Antibody variants against a bacterial DUF5615 domain-containing protein

Target sequence: MRYLIDAQLPYMLAEVLKSKGYVVIYTDDLPEKDETSDTFIRQVSMRENRIVITKDSDFLDSYLLFGQPPRLLLVTTGNIKNRQLLDLFRNNIAMIDELFLVHAFIELTNNDYIVHE

Starting antibody Fv: VH: QVQLVESGGGVVRPGRSLRLSCAASGFTFSKYQSNWVRQAPGKGLEWVAYILGLTGTKYYRDSVKGRFTISRDDSKNTLYLQMNSLRTEDTAVYYCARKLYVKVGRTYVFAGMDVWGLGTTVTVSS VL: DIVMTQSPLSLSVTPGEPASISCRSSQSLLLGNGNNRLDWYLQKPGHSPQLLIYLASNRASGVPDRFSGSGSGTEYTLKISRVEAEDVGVYYCMQSSQTKYTFGQGTKLEIK

Structure prediction before any mutation:
């Protein structure tokens, strides 16, 4: 699957996912930044059919209201160390990626993942 | 059977406050987008506010922002509209309404308002 | 805010005849995912509004197939193929393409 990682998540998450063979963009690496970066992220996710990975509830609101992004991985781990966050992804991303073949909204918690849709 | 029942309407003077309630049965507010819509006497429908069930995010029409607060109590499965600093132009029947949650392609979205209450009347007059 | 303009504002129809109501928006209601964020409601005399059509063309549950919605972008149409006495009331379009929603001014349908 193709992913787009919101800049509120660690840059090293992009490297972890790339090392597992996924196609990944980290938002700070995008060539165009504007004053409404969230709007641009939503547009790229739609145009390139990317799953947005974020902690930001504004993306969940836009997903629920408008279906934008088309697929969402919401991270609700709270304040954990980056190492712990990266380990959650290392342990779970293979199954989550497979689930996105037929699902559109998945939540990653401190312990597990929840398939919403 | 899904139902919405509003209460708390009444007659008040300008500048006063009212709290409307909307009790739900057959579904939970925590999983749905829920709206307040009003209709002034002899006028059309006007959207007032909504709350997203999952995130709790709230949106208001500009003319009520800062005066009205939408909220819910999940333990009572009840939606509220706290109306402060009421004005004569707030006089209306107030409806509680739930958005339909539908699958479009592989994505689920909130669409039209499929369940409405009977309304509760708010009159603001001097 | 997006302005929704309905036409006509009033309509008298002989039972069994077709009716057509249009709704125009000041901005496109078509989102990047292909959804046209336009709904149609009927408010019968003395009743709460009821959903007829969501996302421009989808009939709500229990709505007769004589009701159909069409359109895209800035222009939308509600059609009733054969008007019945129970169809009397005020019809509203509403946009949900932005976080703040707006209704059209309403179209009153009467039986002639």
């Amino acid at each position: 699957m193709r992913y787009l990682i919101d800049a509120q998540l660690p840059y090293m998450l992009a490297e972890v996912l790339k090392s597992k063979g996924y196609v990944v963009i980290y938002t700070d690496d995008l060539p165009e930044k504007d004053e409404t970066s969230d709007t641009f992220i939503r547009q790229v996710s739609m145009r390139e059919n990317r799953i947005v990975i974020t902690k930001d509830s504004d993306f969940l609101d836009s997903y629920l209201l408008f279906g934008q992004p088309p697929r969402l991985l919401l991270v609700t781990t709270g304040n954990i160390k980056n190492r712990q966050l990266l380990d959650l992804f290392r342990n779970n991303i293979a199954m989550i990626d497979e689930l996105f073949l037929v699902h559109a909204f998945i939540e990653l918690t401190n312990n597990d993942y929840i398939v919403h849709e | 059977q899904v139902q919405l029942v509003e209460s708390g309407g009444g007659v008040v003077r300008p500048g006063r406050s009212l709290r409307l309630s909307c009790a739900a049965s057959g579904f939970t507010f925590s999983k749905y987008q829920s709206n307040w819509v009003r209709q002034a006497p002899g006028k059309g429908l006007e959207w007032v506010a909504y709350i997203l069930g999952l995130t709790g995010t709230k949106y208001y029409r500009d003319s009520v922002k800062g005066r009205f607060t939408i909220s819910r109590d999940d333990s009572k499965n009840t939606l509220y509209l706290q109306m402060n600093s009421l004005r004569t132009e707030d006089t209306a029947v107030y409806y509680c309404a739930r958005k339909l949650y539908v699958k479009v392609g592989r994505t689920y979205v909130f669409a039209g308002m499929d369940v409405w209450g009977l309304g509760t009347t708010v009159t603001v007059s001097s | 805010d997006i302005v929704m303009t309905q036409s006509p504002l009033s309509l008298s129809v002989t039972p069994g005849e077709p009716a057509s109501i249009s709704c125009r928006s000041s901005q496109s209601l078509l989102l990047g995912n292909g959804n046209n964020r336009l709904d149609w409601y009927l408010q019968k005399p003395g009743h709460s509004p009821q959903l007829l059509i969501y996302l421009a063309s989808n009939r709500a549950s229990g709505v007769p197939d004589r009701f159909s919605g069409s359109g895209s972008g800035t222009e939308y149409t509600l059609k009733i193929s054969r008007v019945e006495a129970e169809d009397v009331g005020v019809y509203y379009c509403m946009q949900s393409s932005q976080t703040k929603y707006t209704f059209g001014q309403g179209t009153k349908l009467e039986i002639k």

Binder residues are labelled HC for the heavy chain or LC for the light chain, and all others belong to the target. Numbering is sequential along each chain. The structures and binding effects described here are computed predictions, and none has been measured.

The site centres on a target helix that presents Leu60, Tyr63, Leu64, Leu65 and Phe66, a largely hydrophobic surface interrupted by Asp61. In the starting design, CDR-H2 covers the Asp61 side and CDR-L1 meets the Phe66 end. CDR-H3 crosses Leu64 and reaches toward Pro70, Leu101 and Glu117. Each round is made on the running best and compared with it.

1. LC G32D is expected to strengthen the complex with the target. The glycine in CDR-L1 only grazes Met46 and Gln68, whereas the aspartate rests against Met46. HC Arg106 also gains a hydrogen bond to the Phe100 backbone. A side chain here probably adds contact surface and may steady the loop. The change is carried forward.

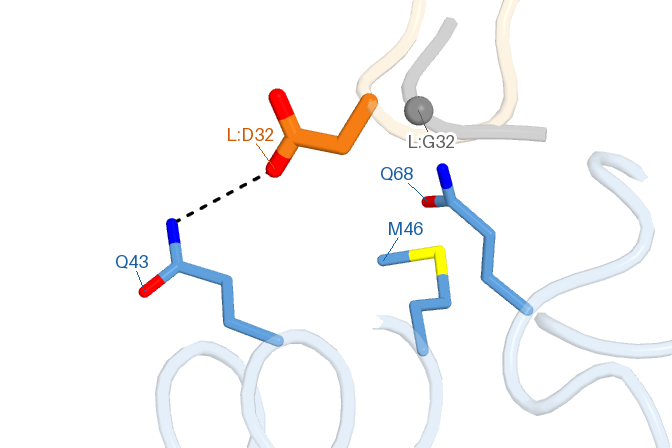
LC G32D beside Gln43, Met46 and Gln68, with the old residue in gray, the new side chain in orange and target residues in blue. Here and below, any dashes link polar atoms that lie close in one sampled model; the description keeps to bonds found in a majority of the models.

2. HC Y50V + HC Y59H makes predicted binding much weaker. Both CDR-H2 tyrosines lie against Leu65 beforehand, and the variant has no reliable bound model from which to read new contacts. Disturbed packing around that leucine is plausible, but the two changes cannot be separated here. The running best stands.

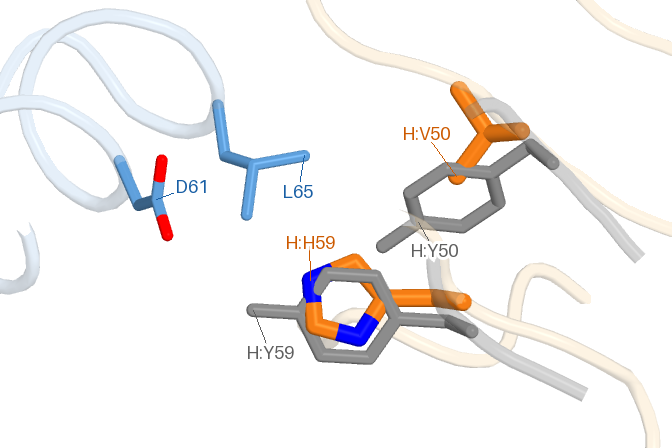
HC Y50V + HC Y59H, shown with Asp61 and Leu65.

3. For binding to the target, HC V109F is predicted to be beneficial. The CDR-H3 valine only skims Tyr63, Leu64, Phe66 and Gly67, while phenylalanine packs against the last three. The larger ring seems to reach a nonpolar patch at the helix end that valine is too short to cover. LC Asn33 also gains a backbone hydrogen bond with Gln68. This becomes the running best.

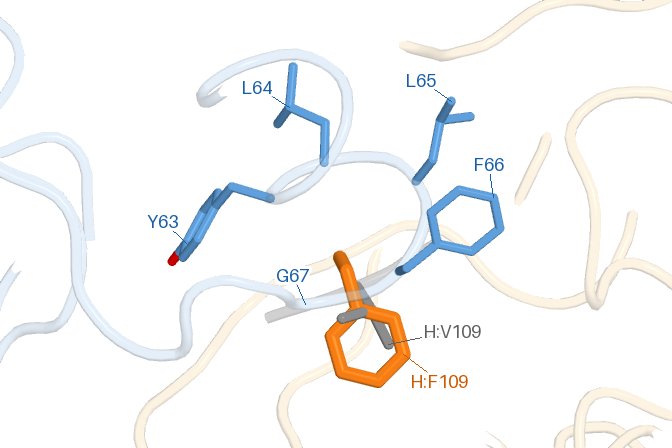
HC V109F beside the target segment from Tyr63 to Gly67.

4. According to the prediction, HC T55S makes the binder about as good at holding the target as before. Serine keeps this CDR-H2 position's hydrogen bond to Asp61 but gives up threonine's packing against Leu60 and Asp61. The backbone bond between LC Asn33 and Gln68 also goes. The threonine methyl apparently contributes little, and the change is not kept.

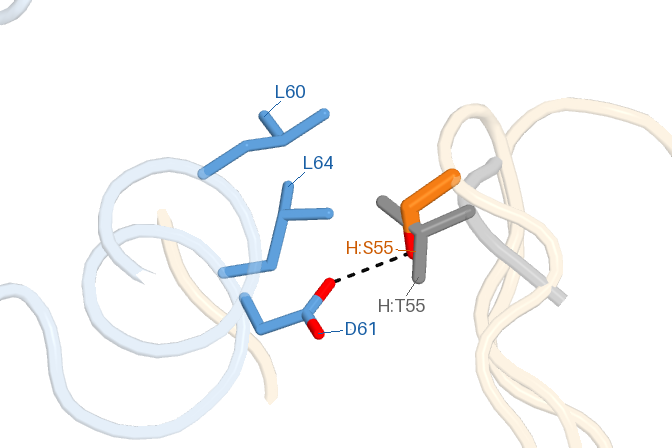
HC T55S with Leu60, Asp61 and Leu64.

5. HC T57N + HC Y108R is a probable wash in the model. Asparagine reproduces threonine's hydrogen bond and packing with Asp61, and in CDR-H3 arginine leans on Glu117 as tyrosine does. Elsewhere, HC Tyr59 gains a hydrogen bond to Asp61, LC Asn33 replaces LC Asp32 against Met46, and HC Arg106 loses its bonds to the Phe100 and Leu101 backbone. Both replacements seem able to do the old jobs, but neither is carried forward.

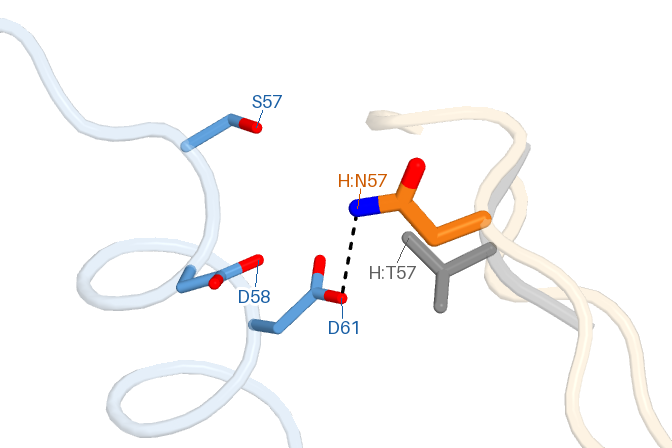
HC T57N near Ser57, Asp58 and Asp61 of the target.

6. HC R106S + LC N33F is expected to weaken the complex severely. Despite their like charges, the CDR-H3 arginine lies against Arg71, and it hydrogen bonds to the Phe100 and Leu101 backbone. Serine merely brushes Pro70, His103 and Ala104. In CDR-L1, phenylalanine finds Met46 but gives up asparagine's hydrogen bonds with Phe66 and Gln68, and its packing on the latter. HC Thr107 also comes off Tyr63 and Gly67. Losing polar anchors in two loops at once probably explains the drop, and the pair is discarded.

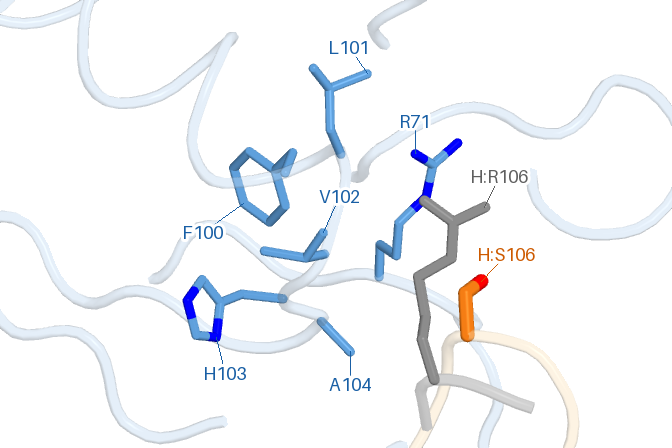
HC R106S with Arg71 and the target segment from Phe100 to Ala104.

7. HC T55L makes modelled binding weaker. Leucine still touches Leu60 but loses the packing and hydrogen bond with Asp61, and the backbone bond from LC Asn33 to Gln68 disappears. A bulky nonpolar group probably sits poorly beside the Asp61 carboxylate, which favors water or a polar partner. Threonine stays.

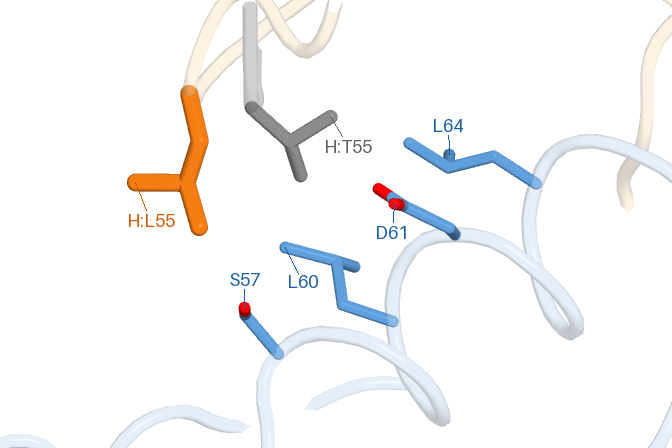
HC T55L among target residues Ser57, Leu60, Asp61 and Leu64.

8. For binding to the target, HC Y108R + LC R37N is computed to be detrimental. The new HC arginine forms a salt bridge with Glu117 and contacts Tyr63 and Leu64. In CDR-L1, however, the shorter asparagine loses the hydrogen bond from LC Arg37 to the Leu65 backbone, and HC Arg106 lets go of Phe100. Since HC Y108R is tolerated in round 5, the LC change is the likelier cause, though it is not tested alone. Both are dropped.

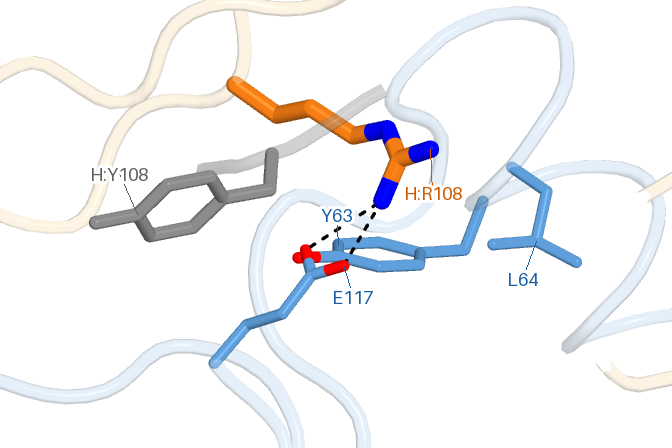
HC Y108R with Tyr63, Leu64 and Glu117.

9. According to the prediction, HC L52G + HC L54Q makes the binder far worse at holding the target. In the running best, HC Leu52 covers Asp61 and Leu65, and HC Leu54 covers Leu60 and Leu64. The variant cannot be placed on the target with confidence. Removing one side chain and making the other polar presumably strips CDR-H2 of much of its hydrophobic face. Both leucines are retained.

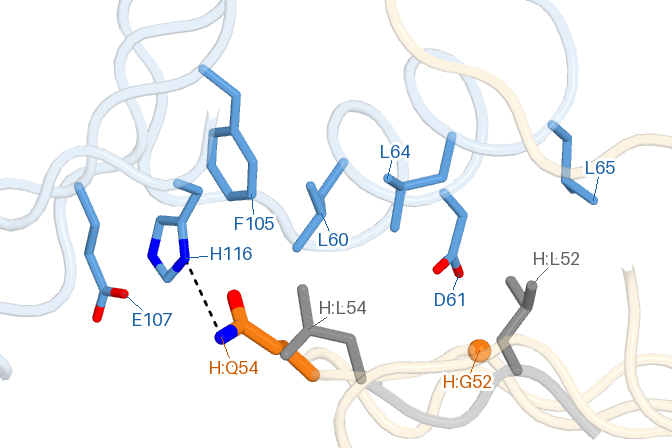
HC L52G + HC L54Q, with target residues including Leu60, Asp61, Leu64, Leu65 and Phe105.

10. HC Y50G comes out of the calculation as a probable wash. Glycine loses the tyrosine's contact with Leu65, but HC Gln33 now meets that leucine and HC Leu52 picks up Leu64. The neighbors may be compensating for the missing ring. This shifts suspicion in round 2 toward HC Y59H, although valine need not behave like glycine. The running best is unchanged.

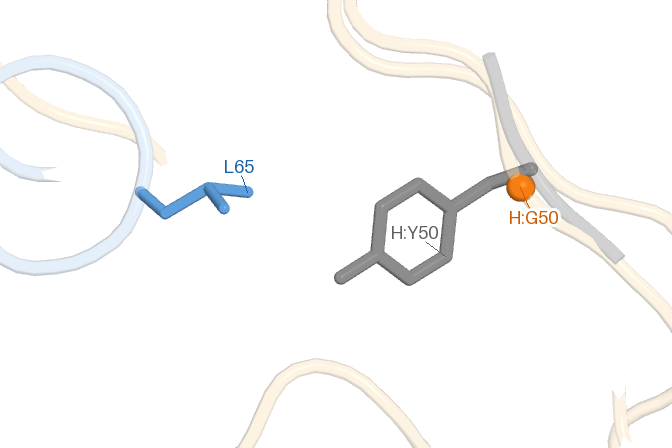
HC Y50G beside Leu65.

11. HC Y59P + LC N33I is expected to weaken the complex greatly. HC Tyr59 only grazes Asp61 and Leu65, and proline makes no lasting contact. Isoleucine loses the LC Asn33 hydrogen bond to the Phe66 backbone, but keeps the backbone bond with Gln68 and packs against Met46, Gly67 and Gln68. HC Leu52 gains Leu64. These contacts hardly account for so large a loss, so proline may be distorting the strand that supports CDR-H2. The pair is set aside.

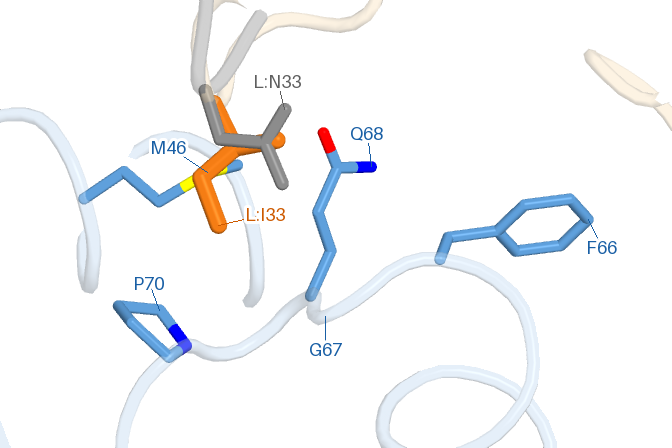
LC N33I with Met46, Phe66, Gly67, Gln68 and Pro70.

12. HC Y59D + LC N35G makes computed binding much weaker. The tyrosine has only glancing contacts, as does LC Asn35 with Phe66, and neither replacement engages the target. LC Asn33 loses its hold on Gln68, and HC Arg106 its bond to Phe100. Aspartate might repel Asp61, and glycine might loosen CDR-L1. Every replacement of HC Tyr59 so far accompanies a large loss, but always alongside a second change. The running best stands.

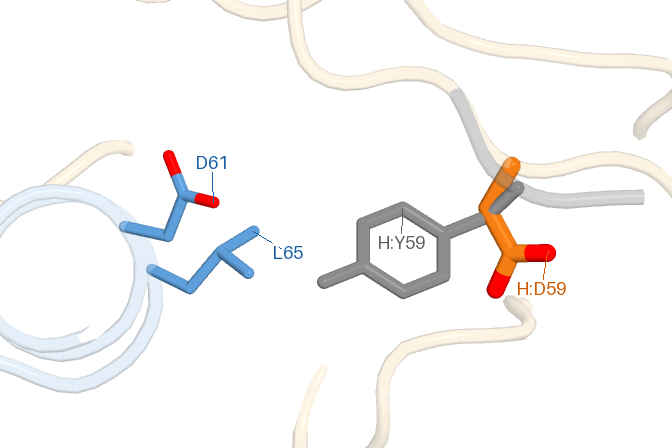
HC Y59D with Asp61 and Leu65.

13. For binding to the target, HC T55G is predicted to be roughly neutral. Glycine gives up the contacts with Leu60 and Asp61, hydrogen bond included, while HC Tyr59 gains a bond to Asp61. Taken with serine and leucine, this suggests that the hydroxyl is dispensable and that the penalty in round 7 comes from nonpolar bulk. The change is not adopted.

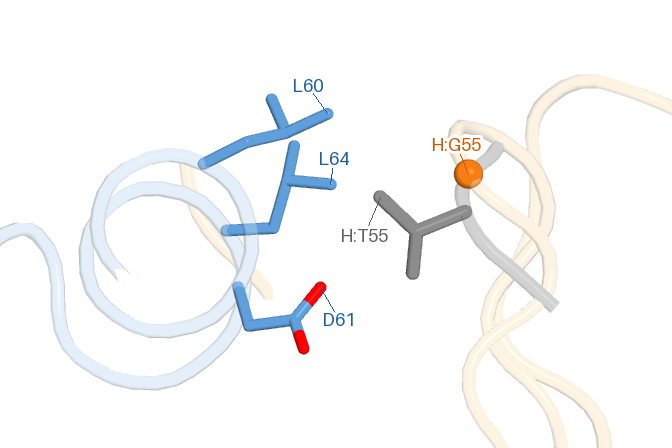
HC T55G near Leu60, Asp61 and Leu64.

14. According to the prediction, HC Q33L + HC L52I makes the binder better at holding the target. The new CDR-H1 leucine only skirts Leu65, as glutamine does, and isoleucine keeps the contacts of HC Leu52 with Asp61 and Leu65. The contacts therefore do not explain the gain. A snugger, less polar surround for Leu65 is possible, but neither change can take the credit alone. Both enter the running best.

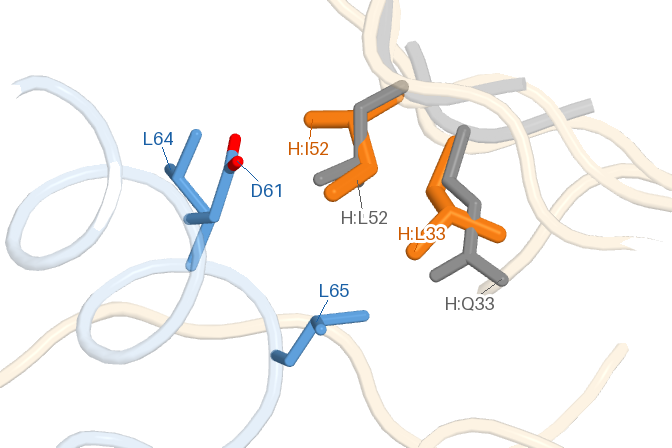
HC Q33L + HC L52I with Asp61, Leu64 and Leu65.

15. HC T57H is, by prediction, a probable draw. Histidine preserves the hydrogen bond and packing with Asp61 and adds contact with the target's Ser57, while HC Tyr59 also bonds to Asp61. The extra contacts bring no clear benefit. As with asparagine, a different polar partner for the carboxylate seems to serve about equally well. Threonine is kept.

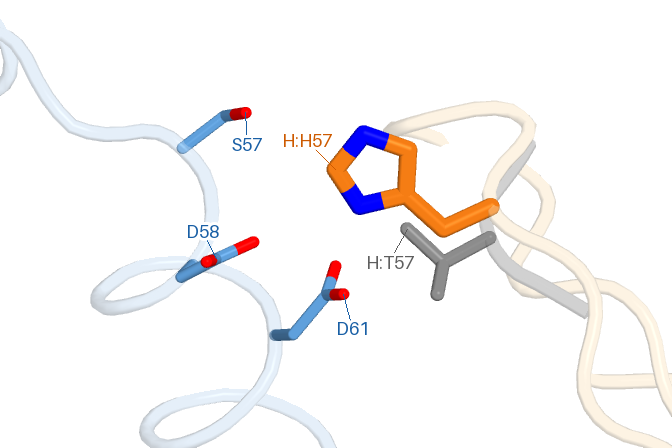
HC T57H beside the target's Ser57, Asp58 and Asp61.

16. HC L100I is expected to leave the strength of the complex essentially unchanged. Neither side chain at this CDR-H3 position has a persistent contact with the target, so exchanging the isomers plausibly matters little. LC Asp32 loses a hydrogen bond to Gln43 at no evident cost. The change is not carried forward.

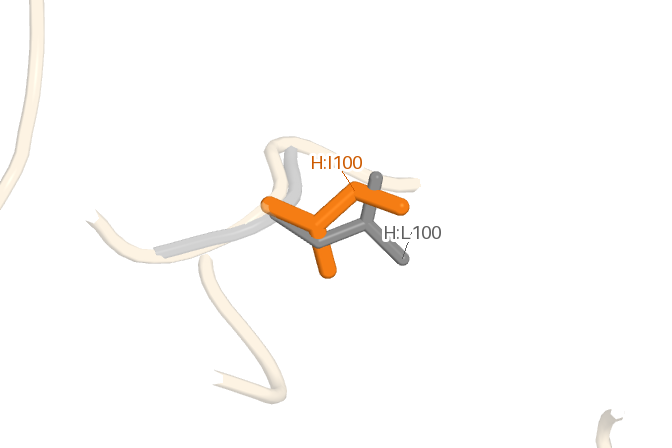
HC L100I, with no target residue near enough to be drawn.

17. HC F109Y makes predicted binding little different. Tyrosine covers Leu64, Phe66 and Gly67 just as phenylalanine does, which suggests that the ring is what counts. HC Arg106 gains contact with Arg71, HC Thr107 leaves Gly67, and LC Asp32 and LC Asn33 lose their backbone bonds with Gln68. Phenylalanine stays.

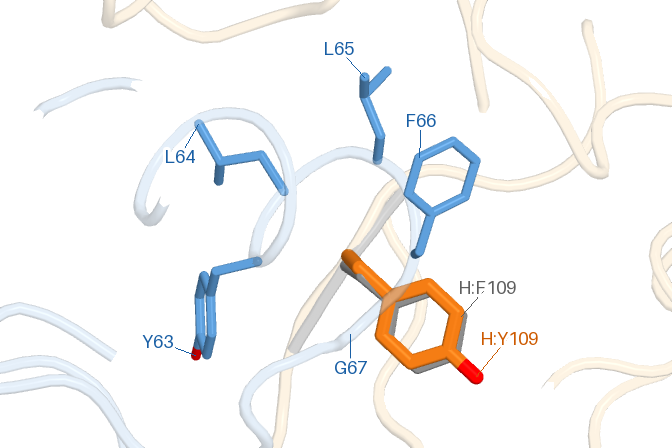
HC F109Y beside the target segment from Tyr63 to Gly67.

The best design of the series is the one from round 14, carrying HC Q33L + HC L52I + HC V109F + LC G32D. It ranks far above the start in predicted binding, and its interface is modelled with confidence.

Final sequence: VH: QVQLVESGGGVVRPGRSLRLSCAASGFTFSKYLSNWVRQAPGKGLEWVAYIIGLTGTKYYRDSVKGRFTISRDDSKNTLYLQMNSLRTEDTAVYYCARKLYVKVGRTYFFAGMDVWGLGTTVTVSS VL: DIVMTQSPLSLSVTPGEPASISCRSSQSLLLDNGNNRLDWYLQKPGHSPQLLIYLASNRASGVPDRFSGSGSGTEYTLKISRVEAEDVGVYYCMQSSQTKYTFGQGTKLEIK

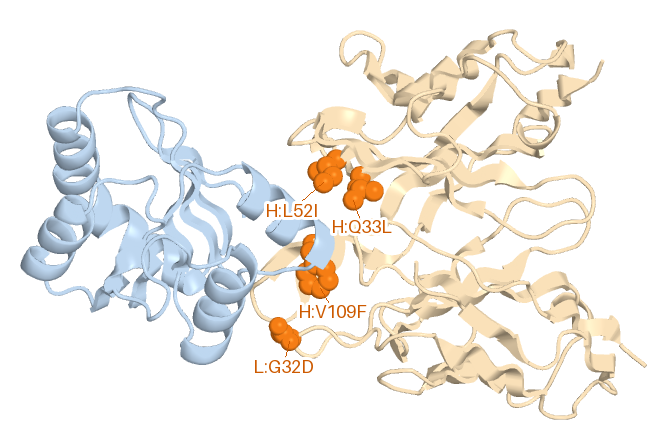
The whole final complex, with the target in pale blue, the binder in pale orange and the side chains that differ from the start as orange spheres.

The predictions favor a binder that covers the helix from Leu60 to Phe66 with nonpolar side chains. HC Ile52 and HC Leu54 lie over the target's leucines, with HC Leu33 nearby. An aromatic ring at HC 109, either phenylalanine or tyrosine, covers the helix end, and HC Phe110 adds packing and a backbone hydrogen bond at Leu64.

Around that core, they favor polar groups that reach the target's backbone: LC Arg37 to Leu65, LC Asn33 to Phe66 and HC Arg106 to Leu101, although the evidence for these comes from paired changes. Aspartate is preferred to glycine at LC 32, beside Met46. Near Asp61, HC 55 does best when small, and HC 57 accepts several hydrogen-bonding side chains.

The predictions argue against nonpolar bulk at HC 55, against stripping the hydrophobic side chains from HC 52 and HC 54 together, and against trading a backbone anchor for a salt bridge at Glu117. HC Tyr59 is also safest left alone, however slight its contact with the target appears.